Substitutions in a minibinder against a RidA family protein

The target was a RidA family protein from a Mesorhizobium species, with the sequence MQVEHIQAGEFMSQAIGYGNMVFVAGLTADEPGLDVGAQTRQILAKISALLAEVEADNTKILSAQIWMRDVGFWKQMNDEWTKWLGGAKPPVRATVQAAMVLEGYDVEIMVTAAR

The starting design was a minibinder of 67 residues, with the sequence EISVKLKFYKNGGGQYIFVVTLRDDDDDDGKEKRFYYMLDDDDDDDDDVSEEEIEEVVERAIRIFKQ

Structure prediction before any mutation:
């Protein structure tokens, strides 16, 4: 059974495929300083593209972890999350406040999916 | 000169996902940078993403890449 590394960099991969499981790295937006809704949309686009590379999609998300710099961002983030799910059954999820490693980012999301 | 590649997906939720891959042909490292955008087709009357939106996304990505 092989471990598939997707977009491996120097110290981390963007996603891992192993059997019917897909693990996506914790991701932030491409651009600093966007509003939280826009950041969330970019993150979810990145997740979708990575899932597609391993023949998965957002209909079988198993778990999600969401970190936000401020708890007040919850609605902006969750509205985009809910739209992204598009009626699929939701995963287990944790959402907590945390400082981001890089300035200008307010949201980070990490998912695991089935394929 | 900047090379541009576009890749499109429609995910299970009906959103269009655009991956804009940019590469500076004059850069000795030749590294690529990917930009990811999600466009919600609920904003369009006919559920299609307009060419204007695509052009705006690509222009934005190029502007950021040149920074």
């Amino acid at each position: 059974m092989q471990v598939e590394h997707i977009q491996a960099g120097e110290f981390m991969s963007q996603a891992i495929g192993y059997g019917n499981m897909v693990f996506v790295a914790g991701l932030t937006a491409d651009e600093p300083g966007l509003d939280v809704g826009a950041q969330t949309r970019q993150i979810l686009a990145k997740i979708s593209a990575l899932l597609a590379e391993v023949e998965a999609d957002n209909t079988k998300i198993l778990s999600a972890q969401i970190w936000m710099r401020d708890v007040g961002f919850w609605k902006q983030m969750n509205d985009e999350w809910t739209k992204w799910l598009g009626g699929a059954k939701p995963p287990v999820r944790a959402t907590v406040q945390a400082a981001m490693v890089l300035e200008g980012y307010d949201v980070e999301i990490m998912v695991t999916a089935a394929r | 000169e900047i090379s541009v590649k576009l890749k499109f997906y429609k995910n299970g939720g009906g959103q269009y996902i655009f991956v804009v891959t940019l590469r500076d042909d004059d850069d000795d490292d030749g590294k690529e940078k990917r930009f990811y955008y999600m466009l919600d087709d609920d904003d369009d009357d006919d559920d299609d993403v307009s060419e204007e939106e695509i052009e705006e996304v690509v222009e934005r990505a190029i502007r950021i890449f040149k920074q």

The target site included helical residues between Arg41 and Ala52 and between Glu80 and Leu85, along with the loop residues Gln7, Asp30, Glu31, Asp57 to Thr59 and Gly86. All structures and binding outcomes were computed, and none was measured. Every substitution was made in the binder, and each variant was built from and compared with the reference, the best design up to that point.

The Met38 to Ile variant was predicted to bind about as well as the starting design. Neither could be placed reliably on the target, so no contacts could be assigned to this loop residue.

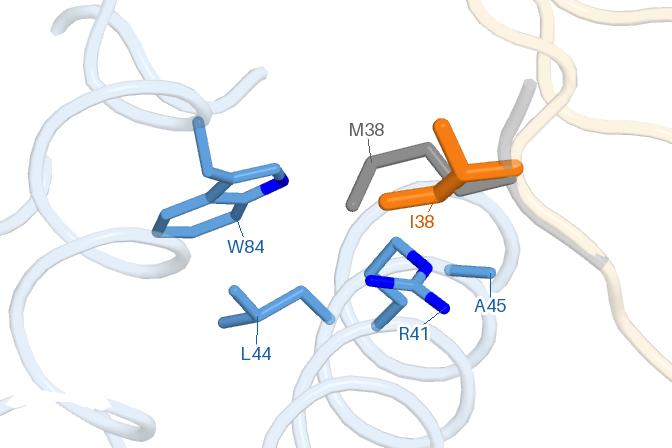
Met38 to Ile near target Arg41, Leu44, Ala45 and Trp84, with the old side chain gray, the new one orange and target residues blue. The close-ups each come from a single predicted structure, whose polar contacts are dashed; some don't hold up in repeat predictions, and the text doesn't count them.

The binder carrying Arg34 to His, in the third strand, matched the reference in predicted binding. The placement of Arg34 had been uncertain, and the histidine only grazed target Gln7 and Asp30.

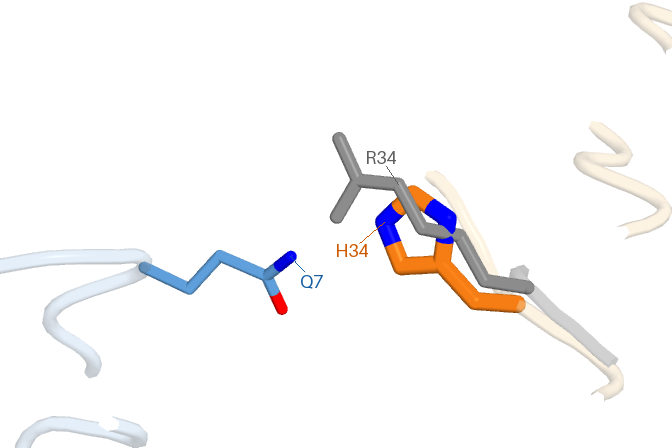
Arg34 to His, with target Gln7.

Changing Met38 to Val hurt predicted binding. Valine, being smaller than methionine or isoleucine, may have offered too little nonpolar surface, but neither complex was modelled well enough to tell.

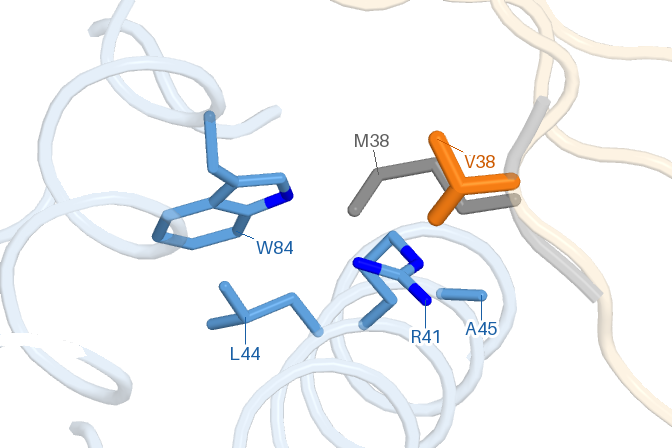
Met38 to Val, with target Arg41, Leu44, Ala45 and Trp84.

The Arg34 to Lys variant was expected to bind much like the reference. It kept the positive charge, and its position on the target remained unresolved.

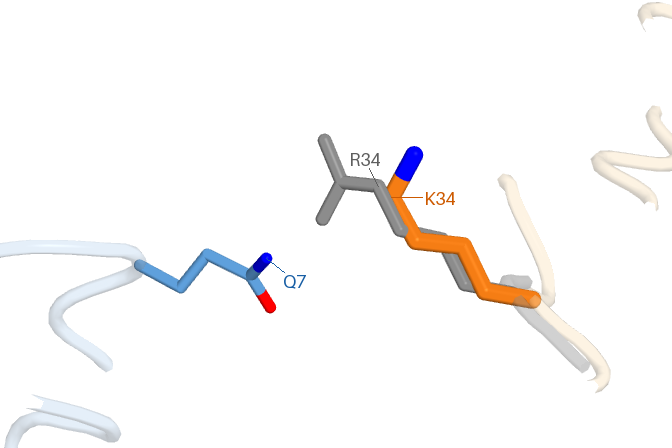
Arg34 to Lys, with target Gln7.

With Asn11 to His, in the first strand, the binder equalled the reference in modelled binding. Whereas Asn11 could not be placed, the histidine lay against target Asn58 and Trp84 and hydrogen-bonded to Ser48 and the Trp84 backbone. Why these contacts brought no gain was unclear.

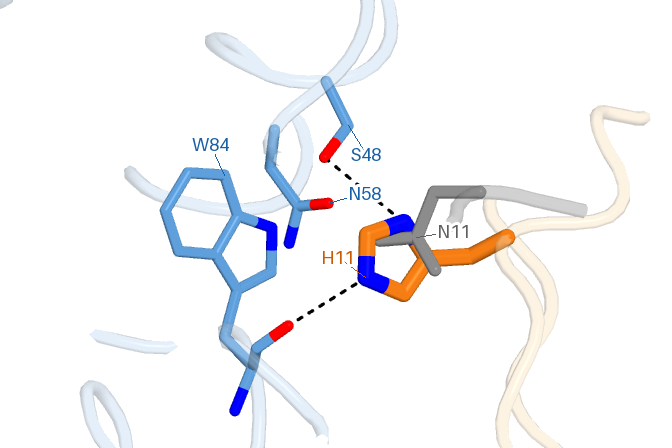
Asn11 to His, with target Ser48, Asn58 and Trp84.

Replacing Phe35 with Pro weakened predicted binding. No dependable contacts were available for either residue. Proline lacks a backbone amide hydrogen and suits strands poorly, so it may have distorted the third strand.

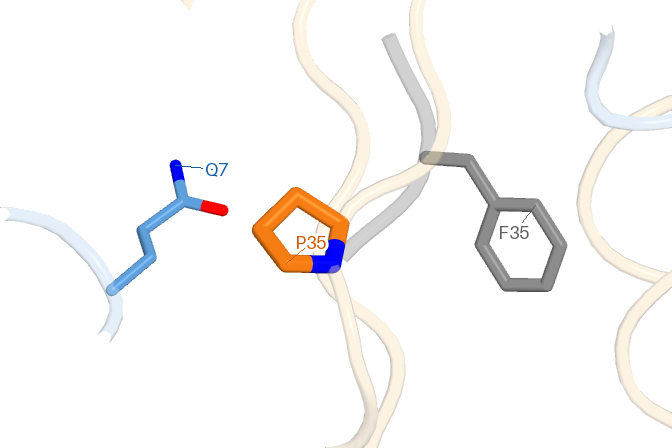
Phe35 to Pro, with target Gln7 and the old binder laid onto the new pose.

The Met38 to Trp variant bound about as well as the reference in the computation. The bulky ring left the binder's placement as uncertain as before.

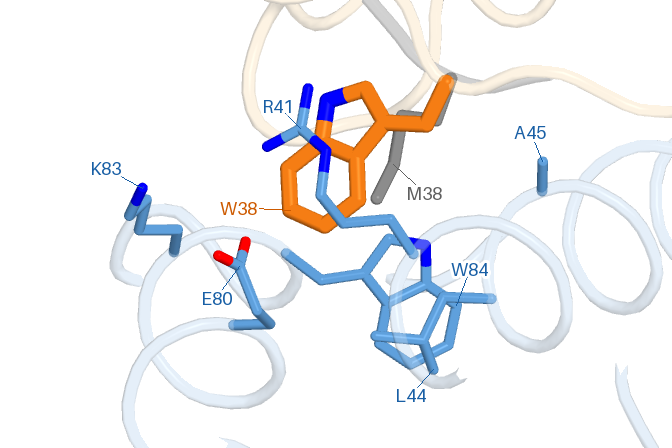
Met38 to Trp, with target Arg41, Leu44, Ala45, Glu80, Lys83 and Trp84.

The binder carrying Gly13 to Ser outperformed the reference in predicted binding. Where the glycine design had no settled position, Ser13 hydrogen-bonded to target Asn58 and the backbone of Trp84. A small polar residue in this loop probably helped anchor the binder by bridging two parts of the target. This variant became the reference.

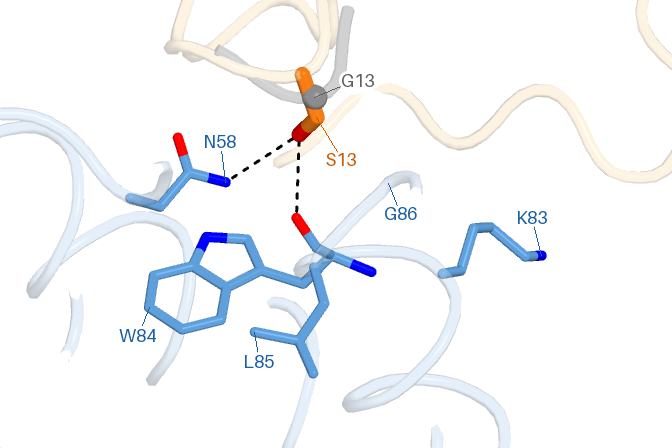
Gly13 to Ser, with target Asn58, Lys83, Trp84, Leu85 and Gly86.

Tyr36 to His and Met38 to Ile, made together, helped predicted binding. Tyr36, in the third strand, had rested on target Ala45, Lys46 and Ala49, with its backbone hydrogen-bonded to Asp30. His36 kept that bond, gave up Ala49, and gained close contact and a further hydrogen bond with Asp30, whose carboxylate is a natural partner for a histidine ring. Met38 had touched target Leu44, Ala45 and Trp84, whereas Ile38 touched Arg41 and Ala45. Binder Tyr37 lost a hydrogen bond to target Glu31. Ile38 had been tested alone only before Ser13 was present, so neither substitution could be credited separately. Both were carried forward.

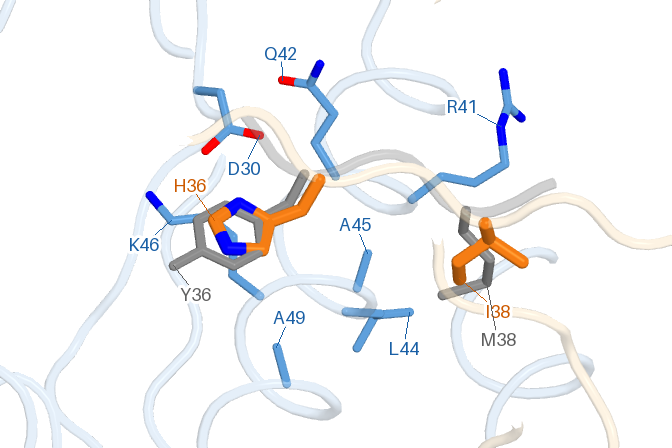
Tyr36 to His and Met38 to Ile, with target Asp30, Arg41, Leu44, Ala45, Lys46 and Ala49.

The Asp40 to Glu variant was predicted to bind about as well as the reference. Neither acidic residue made lasting contact with the target from this loop position, so the extra length apparently mattered little.

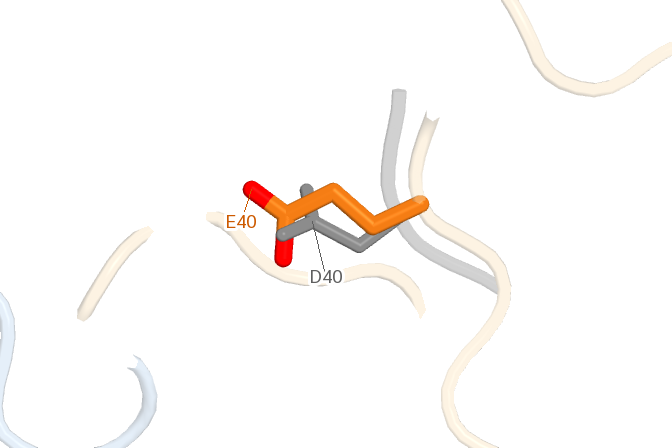
Asp40 to Glu, with no target residue close enough to be drawn.

With Tyr9 to Phe, the binder surpassed the reference in modelled binding. Tyr9, in the first strand, had touched target Ala52 and hydrogen-bonded to the backbone of Ala49. Phe9 lost that bond but lay against Ser48, Ala49 and Ala52. These small residues form a fairly flat, largely nonpolar helix face, which may suit a plain aromatic ring better than one bearing a hydroxyl. Phe9 was retained.

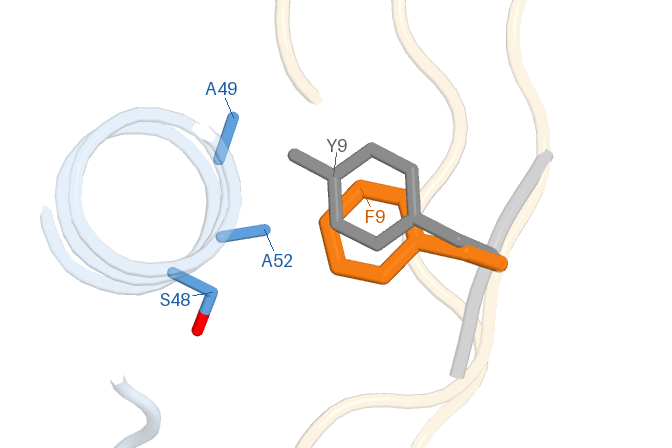
Tyr9 to Phe, with target Ser48, Ala49 and Ala52.

Changing Ile64 to Ala, in the binder's helix, improved predicted binding. Both residues touched target Glu31, and the differences lay elsewhere. Binder Phe35 came into contact with Glu31, Tyr37 regained its hydrogen bond to that residue, and Ile38 reached target Leu44, while binder Arg60 lost a salt bridge to Glu31. The smaller side chain may have made room for Glu31 to settle against the third strand. This variant became the reference.

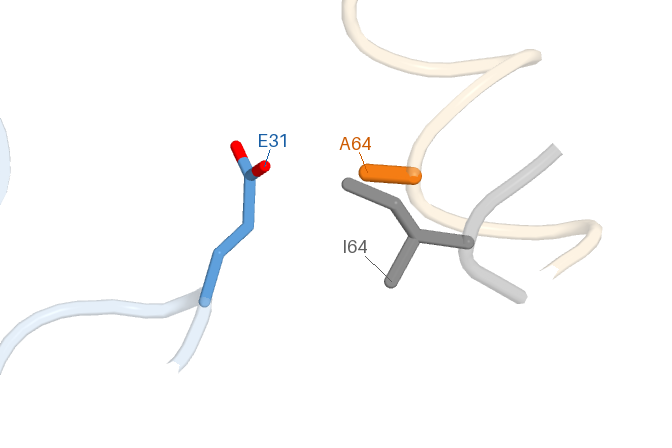
Ile64 to Ala, with target Glu31.

The Gly12 to Pro variant was expected to bind about as well as the reference. The glycine backbone had hydrogen-bonded to target Asn58, whereas proline leaned on Asp57 and Thr59. Binder Asn11 lost contact with Asn58, but Ser13 gained a hydrogen bond to the target Leu85 backbone and Phe35 reached target Asp30. Gains and losses in and beyond the loop seemed to cancel, and Gly12 was kept.

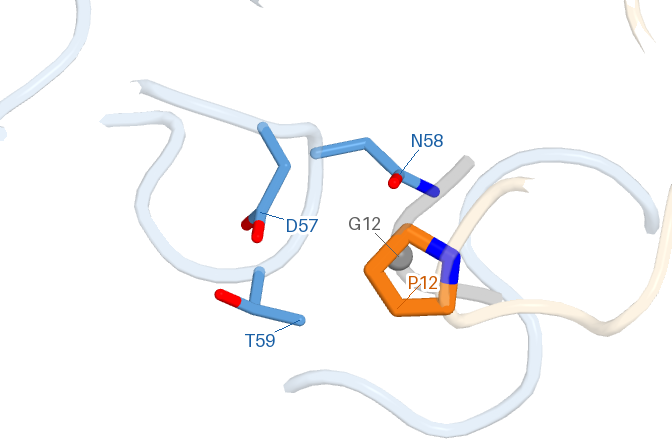
Gly12 to Pro, with target Asp57, Asn58 and Thr59.

The binder carrying Arg34 to Lys, now on the updated reference, matched it in predicted binding. Arg34 had hydrogen-bonded to target Gln7, while lysine merely brushed Gln7 and Asp30, suggesting that the bond contributed little.

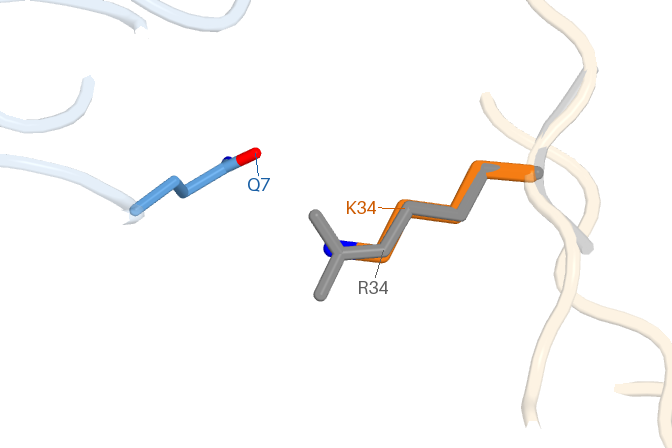
Arg34 to Lys, with target Gln7.

Replacing Phe8 with Tyr neither helped nor hurt predicted binding. Unlike neighbouring Phe9, neither ring engaged the target consistently. A salt bridge between binder Asp40 and target Lys83, present in this reference, was lost without evident cost.

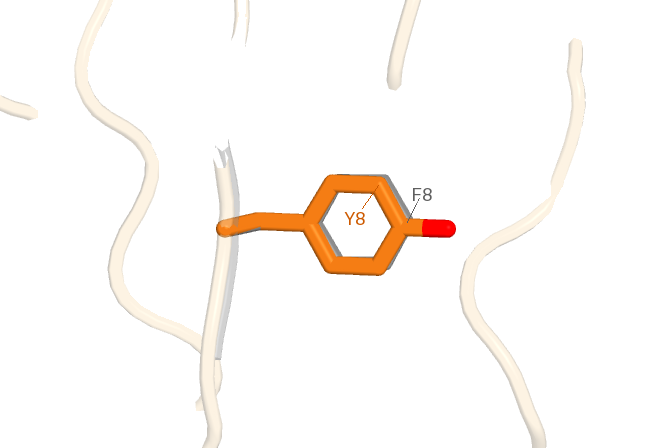
Phe8 to Tyr, with no target residue close enough to be drawn.

The Glu52 to Lys variant bound much like the reference in the computation. This position in the binder's helix had no persistent target contact with either residue, which probably explained its tolerance of a reversed charge.

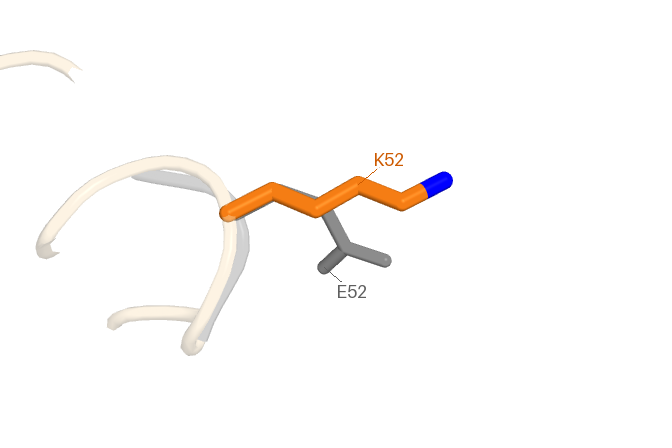
Glu52 to Lys, with no target residue close enough to be drawn.

With Arg34 to Glu, the binder equalled the reference in modelled binding. The hydrogen bond to target Gln7 disappeared, and the glutamate only skimmed target Asp30. Together with the histidine and lysine variants, this suggested that charge at position 34 was unimportant.

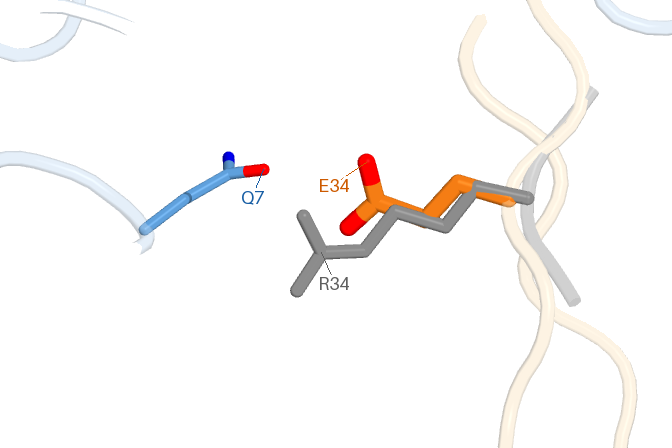
Arg34 to Glu, with target Gln7.

Changing Lys33 to Arg, in the third strand, left predicted binding about the same. Both basic side chains made only marginal contact with target Asp30, and neither formed a salt bridge with it.

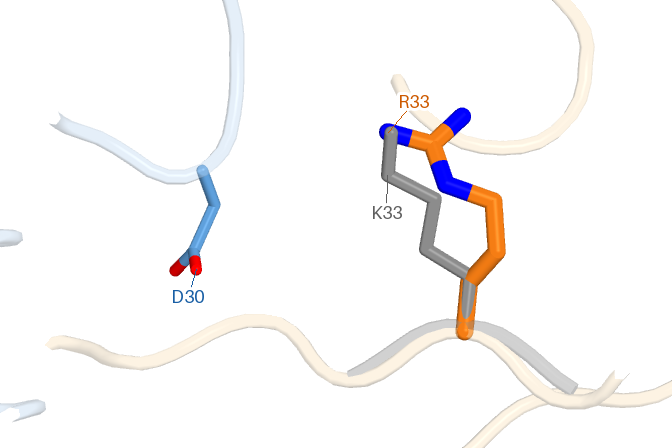
Lys33 to Arg, with target Asp30.

The Asp40 to Ser variant was predicted to bind about as well as the reference. Asp40 had lain against target Arg41 and formed a salt bridge with Lys83, but was also close to the like-charged Glu80. Serine kept only the Arg41 contact, so losing the attraction may have been offset by relief of the repulsion.

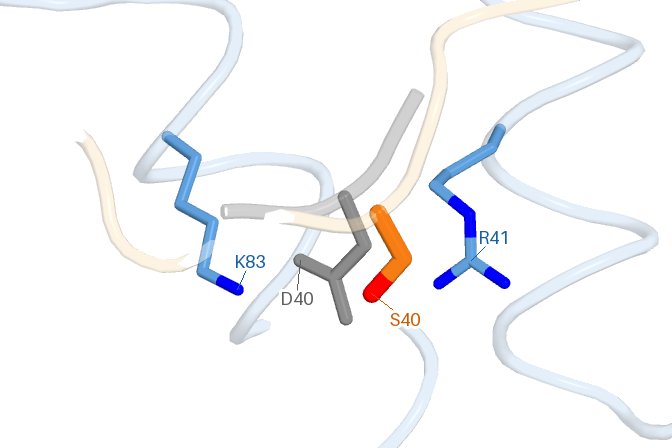
Asp40 to Ser, with target Arg41 and Lys83.

The best design overall combined Tyr9 to Phe, Gly13 to Ser, Tyr36 to His, Met38 to Ile and Ile64 to Ala. It was predicted to bind far better than the starting design, and its interface was modelled with confidence. Its sequence was EISVKLKFFKNGSGQYIFVVTLRDDDDDDGKEKRFHYILDDDDDDDDDVSEEEIEEVVERAIRAFKQ

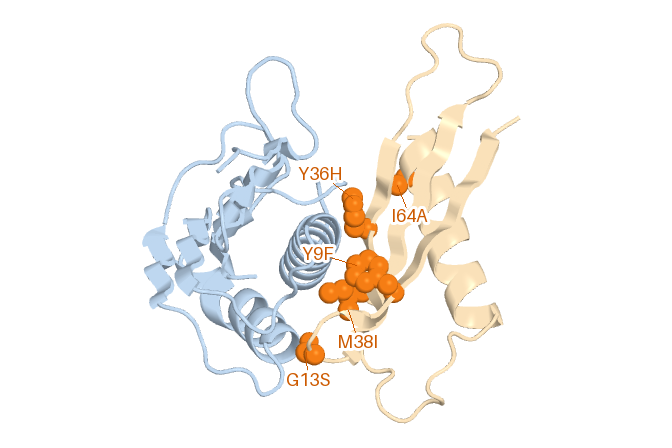
The final complex, with the target pale blue, the binder pale orange and side chains that differ from the start as orange spheres.

The predictions favored a nonpolar cover for the target helix face from Leu44 to Ala52, supplied by binder Phe9, Ile17 and Ile38, with an aromatic ring lacking a hydroxyl at position 9. On one side, they favored a small hydrogen-bonding residue at binder position 13, linking target Asn58 to the Trp84 backbone, with Asn11 and Gly12 also meeting Asn58. On the other, the third strand engaged the target's acidic loop, with His36 hydrogen-bonded to Asp30, Phe35 and Tyr37 meeting Glu31, and a small side chain preferred at binder position 64. His36 and Ile38 were supported only as a pair.

Binder positions 8, 33, 34, 40 and 52 tolerated the substitutions tried, and the modelled salt bridges appeared dispensable. The predictions argued against proline at position 35 and valine at position 38, although both were tested only on the starting design, whose placement on the target was uncertain.